# Nanobody design against a Caudoviricetes coil containing protein

The target was a coil containing protein from unclassified Caudoviricetes, or possibly one domain of it.

Target sequence: MAETYKPTSAMASAARRAKKMRDSQPPSNQGMTATGLARMNQLINREPLSLSVVKRMYSFFSRHEVDKKSSSWKKGNSKGEQGWLGWGGDAGYSWSRAIVNRENRAKN

Starting nanobody, numbered sequentially along the chain: QVQLQESGGGLVQPGGSLRLSCAASGSISGIKLMGWYRQPPGKQREWVATIIFIDFTDYADSVKGRFAISRDNAKNTVYLQMNDLKPEDTAVYYCNAKSRGGASWGQGTQVTVSS

Backbone model:
Amino acid sequence: MAETYKPTSAMASAARRAKKMRDSQPPSNQGMTATGLARMNQLINREPLSLSVVKRMYSFFSRHEVDKKSSSWKKGNSKGEQGWLGWGGDAGYSWSRAIVNRENRAKN
Amino acid sequence: QVQLQESGGGLVQPGGSLRLSCAASGSISGIKLMGWYRQPPGKQREWVATIIFIDFTDYADSVKGRFAISRDNAKNTVYLQMNDLKPEDTAVYYCNAKSRGGASWGQGTQVTVSS
């Protein structure tokens, strides 16, 4: 059986904040794709996730970390912030990075 | 502490192919995630592809089916095979690696697609 990884309560909390933030916005400022919304719901429910999903989260955070430097990210309620929090926020980034790094140590 | 060196850029006609290389050196132990970004003329840098280990790949929609990222851990090198190139692929391509100490970027390699 493939190993699964249960999201932390901090990640679920971030995902709930993303949902509240998104729901408070007009449609023109509602972020996240269908994939992002599905991820957000998995995190809210703390559904165990496969390593493949964890890698996709790490990829997501790595590429979007670059965007944080070039935008008005922290003005609140932005589509970028909704996406970041929806995927588990900073807690999700640290969690996914740690899992990926741990899984590669044996290969050296 | 991680140095990245891109190569393989150049001038190519539409429909052509190029293979970019990114050689990593320095404190490369523990680098799991590497990727390619590009900066088209007059535009912001954009994500192109990610590889984690050798088996997880992900691509921007604009390049899916045309570009392939791969990794040779023995050579500490990541490749970007670019097929069916289009004028909108014209950009400086940058390699990126995530390590324990943060992110490292290469200097970039120019790709120009023009008839």

Nothing here was measured: every structure and every effect on binding is a computed prediction.

## Binder position 33 and the surrounding loops

The first mutant combined I31→M, L33→H, F53→D and S99→A. I31 had no lasting contact, L33 lay against target Y58 and S62, F53 covered target K55, V100, E103 and N104, and the backbone of S99 hydrogen-bonded to target R97. It ranked lower than the starting design, which remained the template (the design receiving each new change). H33 kept target Y58 and hydrogen-bonded to S62, D53 held only a salt bridge to target K55, and M31 and A99 made no lasting contact. Losing the broad aromatic surface may have mattered, but no single change could be blamed.

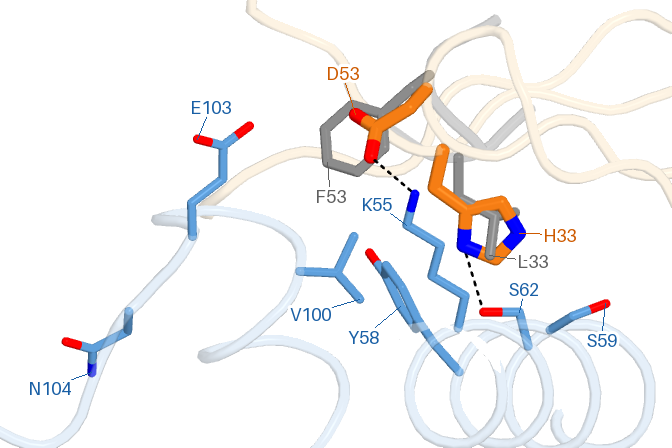
F53→D and L33→H near target K55, Y58, S62 and V100, with old side chains gray, new ones orange and target residues blue. In every panel, a dashed line is a polar contact in that particular model; the description keeps to bonds found in a majority of the models.

L33→T altered only the leucine resting on target Y58 and S62. The calculation strongly disfavored it. Threonine merely grazed target Y58, and binder T50 lost its hydrogen bond to target S59. The shorter, more polar side chain probably left this space underfilled.

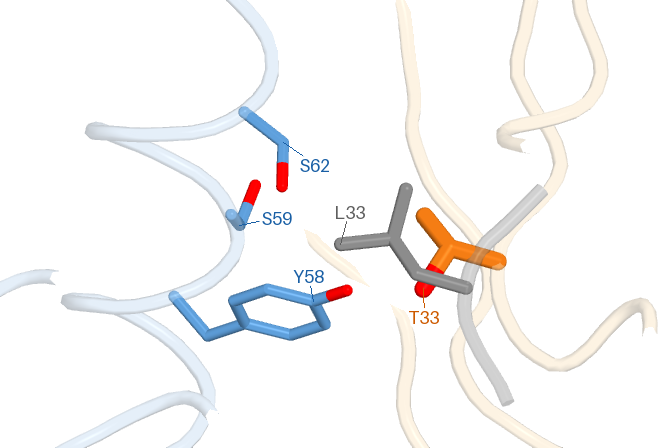
L33→T with target Y58, S59 and S62.

L33→I replaced the same leucine with its isomer, and scored below the template. Isoleucine still reached target Y58 and S62, but the hydrogen bond to target S59 passed from binder T50 to D58, and binder K32 lost target N104. Branching next to the backbone may have shifted the fit.

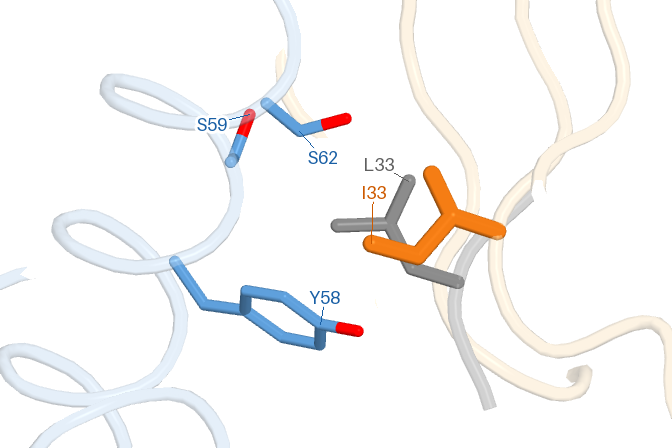
L33→I with target Y58, S59 and S62.

## Polar contacts in CDR3 and CDR2

S99→T added a methyl group to the CDR3 residue whose backbone bonded to target R97. The mutant ranked about level with the template and was not kept. The hydrogen bond disappeared, which suggested that it had contributed little.

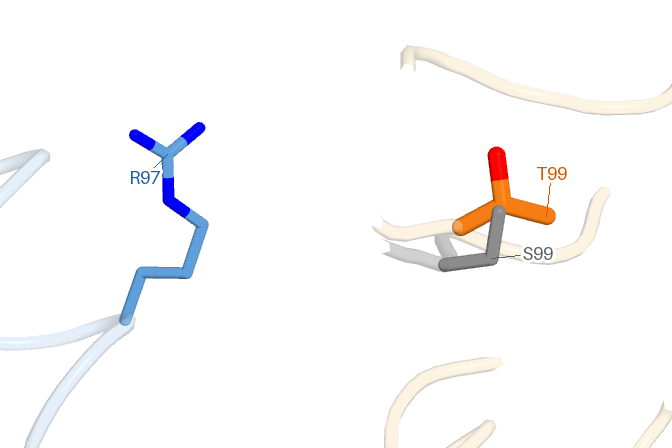
S99→T with target R97.

In CDR2, D55→W replaced an aspartate that formed a salt bridge with target K55. This mutant was expected to be a much weaker binder. It could not be placed reliably on the target, so its contacts were unknown. Lost charge pairing, added bulk or both could have been responsible.

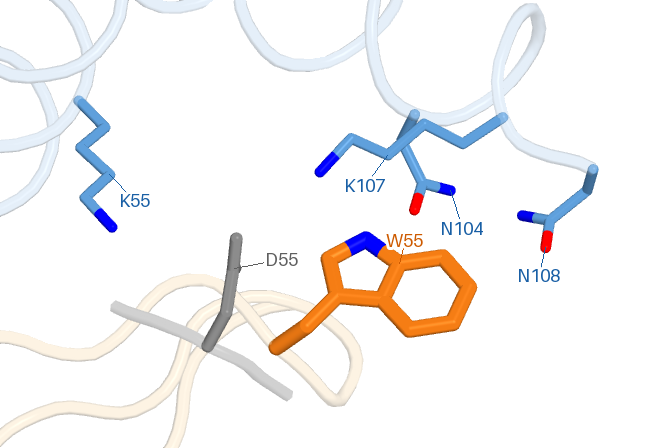
D55→W with target K55, N104, K107 and N108.

D58→A removed another CDR2 carboxylate, this one paired with target R56. The change was predicted to impair binding. Alanine only brushed target S59, and the likely cost was the lost attraction to a basic stretch of helix.

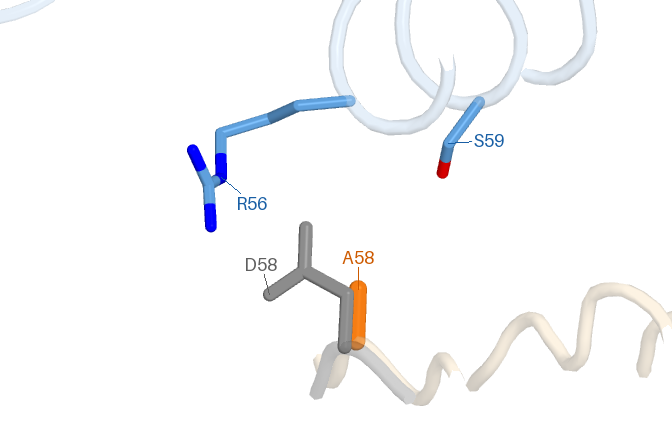
D58→A with target R56 and S59.

## CDR1 against the target helices

K32→L changed a lysine lying along target V100, N101 and N104. The mutant scored above the template and replaced it. Leucine touched target Y58, N101 and N104. New hydrogen bonds also joined the backbone of binder S29 to target N104, and binder K98 to the backbone of target S62. A neutral, greasy side chain probably sat better than a positive one between these arginine-bearing helices.

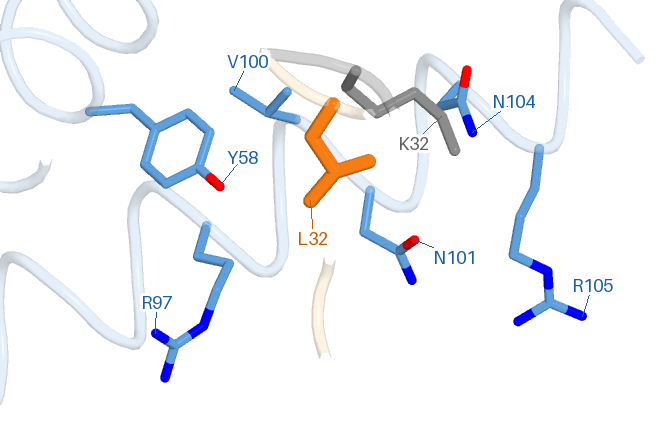
K32→L with target Y58, V100, N101 and N104.

Next door, I31→T changed a residue that now just skimmed target N104. It ranked far lower. Threonine had no lasting contact, binder L32 lost target Y58, and both newly gained hydrogen bonds vanished. The small direct contact of I31 hardly explained this; it may instead have supported the shape of the loop.

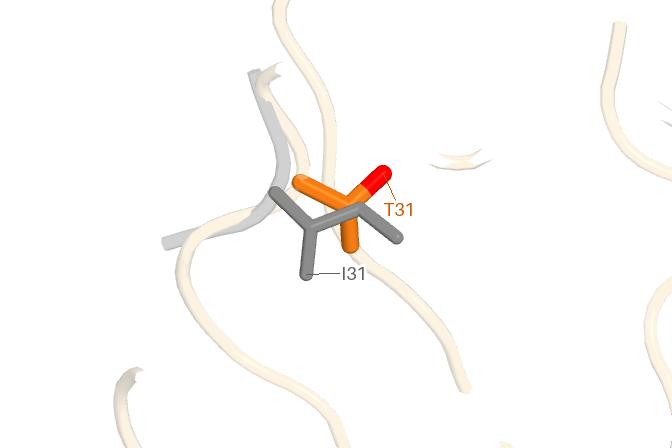
I31→T, with no target residue close enough to be drawn.

L33→V shortened the leucine against target Y58 and S62, and was predicted to impair binding severely. Valine kept only Y58, while binder S29 and L32 both lost target N104. Threonine, isoleucine and valine all branch next to the backbone, and the shorter two fared worst, so both the shape and the reach of leucine seemed to matter.

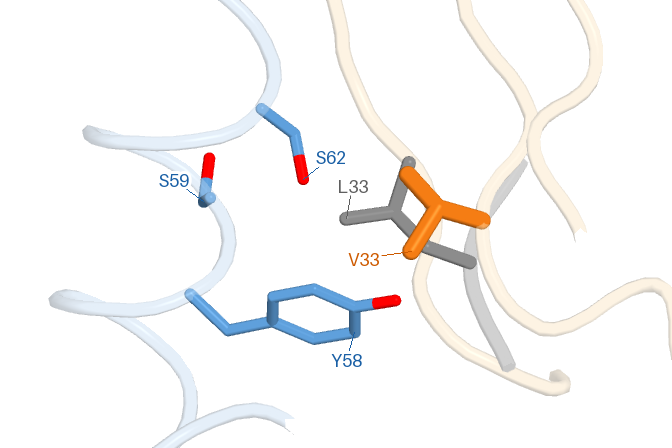
L33→V with target Y58, S59 and S62.

## Aromatic and charged positions across the loops

F56→W enlarged the CDR2 ring that lay over target K55 and R56. The calculation showed no clear preference, and the template stood. Tryptophan kept those neighbors, reached target S59 and hydrogen-bonded to target S52, while binder I52 lost target Y58. The extra contacts brought no net gain, perhaps because that loss offset them.

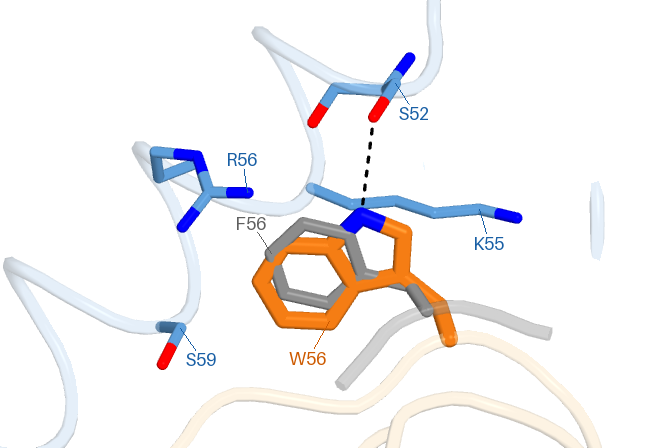
F56→W with target S52, K55, R56 and S59.

R100→F changed a CDR3 arginine that touched target N101. The mutant was expected to be a stronger binder and became the template. Phenylalanine lay against both target R97 and N101, and binder L32 gained target V100. Removing a positive charge beside R97 may have helped, as may the added packing.

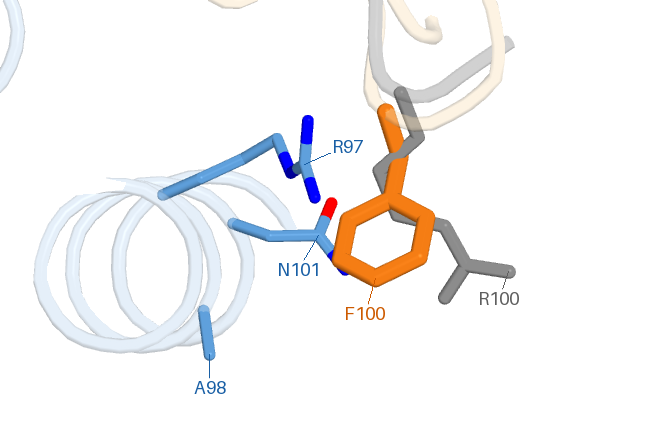
R100→F with target R97, A98 and N101.

The next mutant carried S29→D, L32→G, F53→V and D58→T. The backbone of S29 bonded to target N104, and L32 touched target Y58, V100, N101 and N104. F53 spanned target K55, V100, E103, N104 and K107, while D58 paired with target R56 and R63. It scored far below the template. D29 had no lasting contact, G32 and V53 reached only target N104, and T58 bonded to target S59 without any salt bridge. Binder D55 also lost its pairing with target K55. Nonpolar surface and charge pairs went together, so their costs could not be separated.

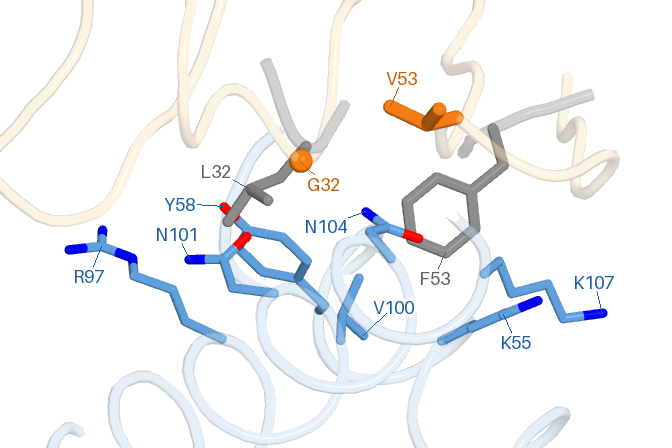
L32→G and F53→V with target K55, Y58, V100, N101 and N104.

I52→V, F53→L, I54→E and D58→E were all in CDR2. I52 touched target K55 and Y58, F53 covered its patch around target V100, I54 had no lasting contact, and D58 paired with target R56 and R63. The calculation favored this mutant, and all four changes entered the template. V52 met target K55 and V100, and L53 met target V100 and N104. E58 paired with target R63 and bonded to S59, which binder T50 no longer did. E54 made no lasting contact, though its charge may have suited the basic surface. The gain could not be assigned to any one change.

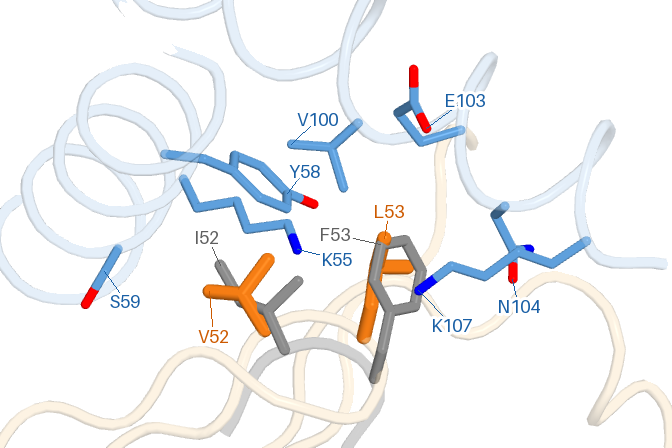
F53→L and I52→V with target K55, Y58, V100 and N104.

## CDR3 and neighboring CDR1 contacts

A103→S added a hydroxyl at a CDR3 position with no lasting target contact. Predicted binding was essentially unchanged, and the template was retained. Serine also stayed clear of the target, and the loss of a backbone hydrogen bond from binder S29 to target N108 had no evident cost.

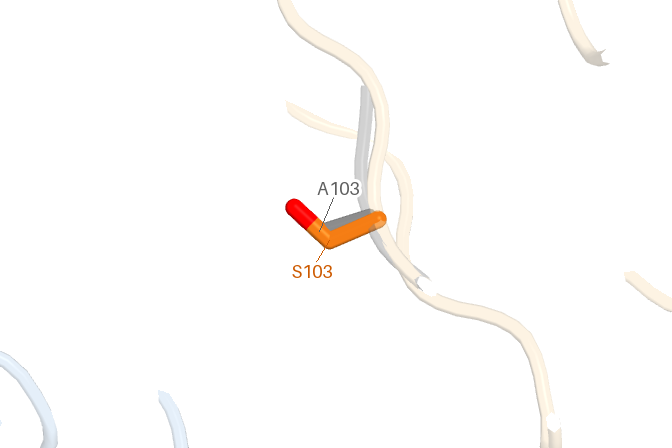
A103→S, with no target residue close enough to be drawn.

F100→Q replaced the ring lying against target R97 and N101. It scored about the same as the template and was not adopted. Glutamine touched only R97. Since a neutral polar residue served as well as phenylalanine, the earlier gain probably owed more to removing arginine than to adding a ring.

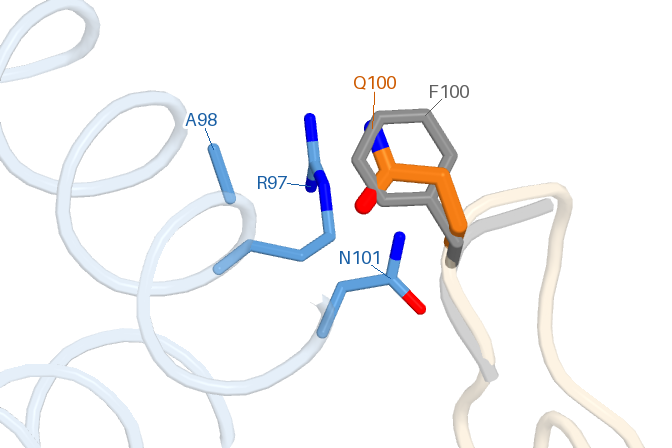
F100→Q with target R97, A98 and N101.

I31→L, L32→I, L33→N and K98→R were made together. I31 skimmed target N104, L32 touched target Y58, V100, N101 and N104, and L33 rested on target Y58. K98 lay against target S62 and paired with E65. The mutant ranked far lower. L31 had no lasting contact, but I32 and R98 kept their predecessors' partners, N33 kept target Y58, and both N33 and R98 added hydrogen bonds to target S62. These contacts did not explain the drop, although positions 31 and 33 had each proved sensitive when changed alone.

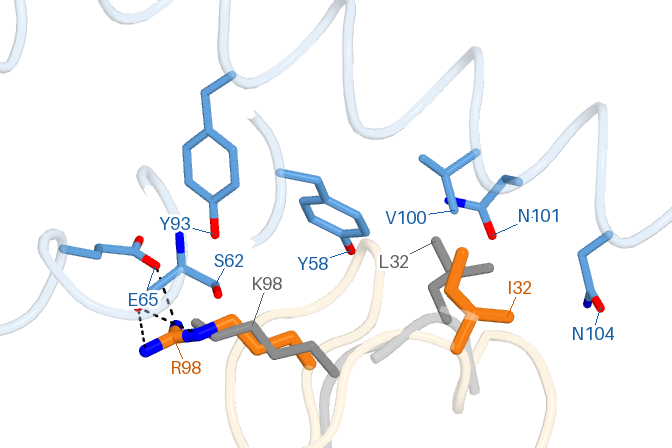
L32→I and K98→R with target Y58, S62, E65, V100 and N104.

## The resulting complex

The best design carried K32→L, I52→V, F53→L, I54→E, D58→E and R100→F. It ranked far higher than the start, and its interface was predicted with confidence.

Final sequence: QVQLQESGGGLVQPGGSLRLSCAASGSISGILLMGWYRQPPGKQREWVATIVLEDFTEYADSVKGRFAISRDNAKNTVYLQMNDLKPEDTAVYYCNAKSFGGASWGQGTQVTVSS

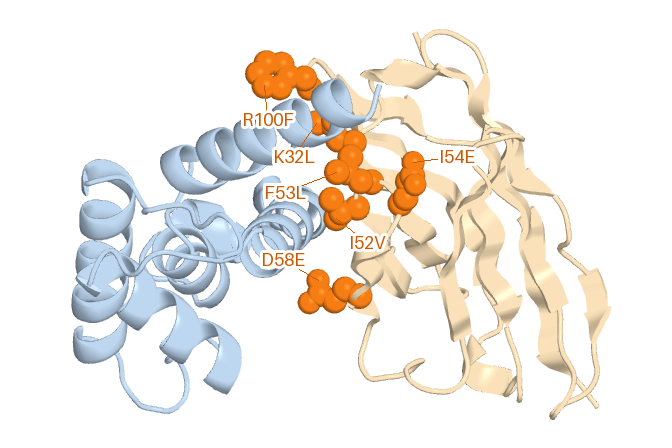
The whole final complex, with the target pale blue, the binder pale orange and side chains that differ from the start as orange spheres.

## What the target wants from a binder

The predictions favored nonpolar side chains against the helical surface formed by target Y58, V100, N101 and N104. Leucine suited binder positions 32 and 33, with V52 and L53 alongside, although the latter pair was only tested within a group. I31 was worth keeping despite its scant contact.

Around that patch, the calculation favored complementary charge: binder D55 facing target K55, and an acid at binder position 58 facing target R56 or R63. Binder K98 paired with target E65 and framework W47 lay against target R63, but neither was tested alone. Position 56 accepted phenylalanine or tryptophan, and position 100, beside target R97, did better with a neutral residue, aromatic or polar.

The predictions argued against the original positive charges at binder positions 32 and 100, threonine at 31, side chains branched next to the backbone at 33, and replacing the CDR2 acids with tryptophan at 55 or alanine at 58. Extra hydrogen bonds alone did not ensure a higher rank.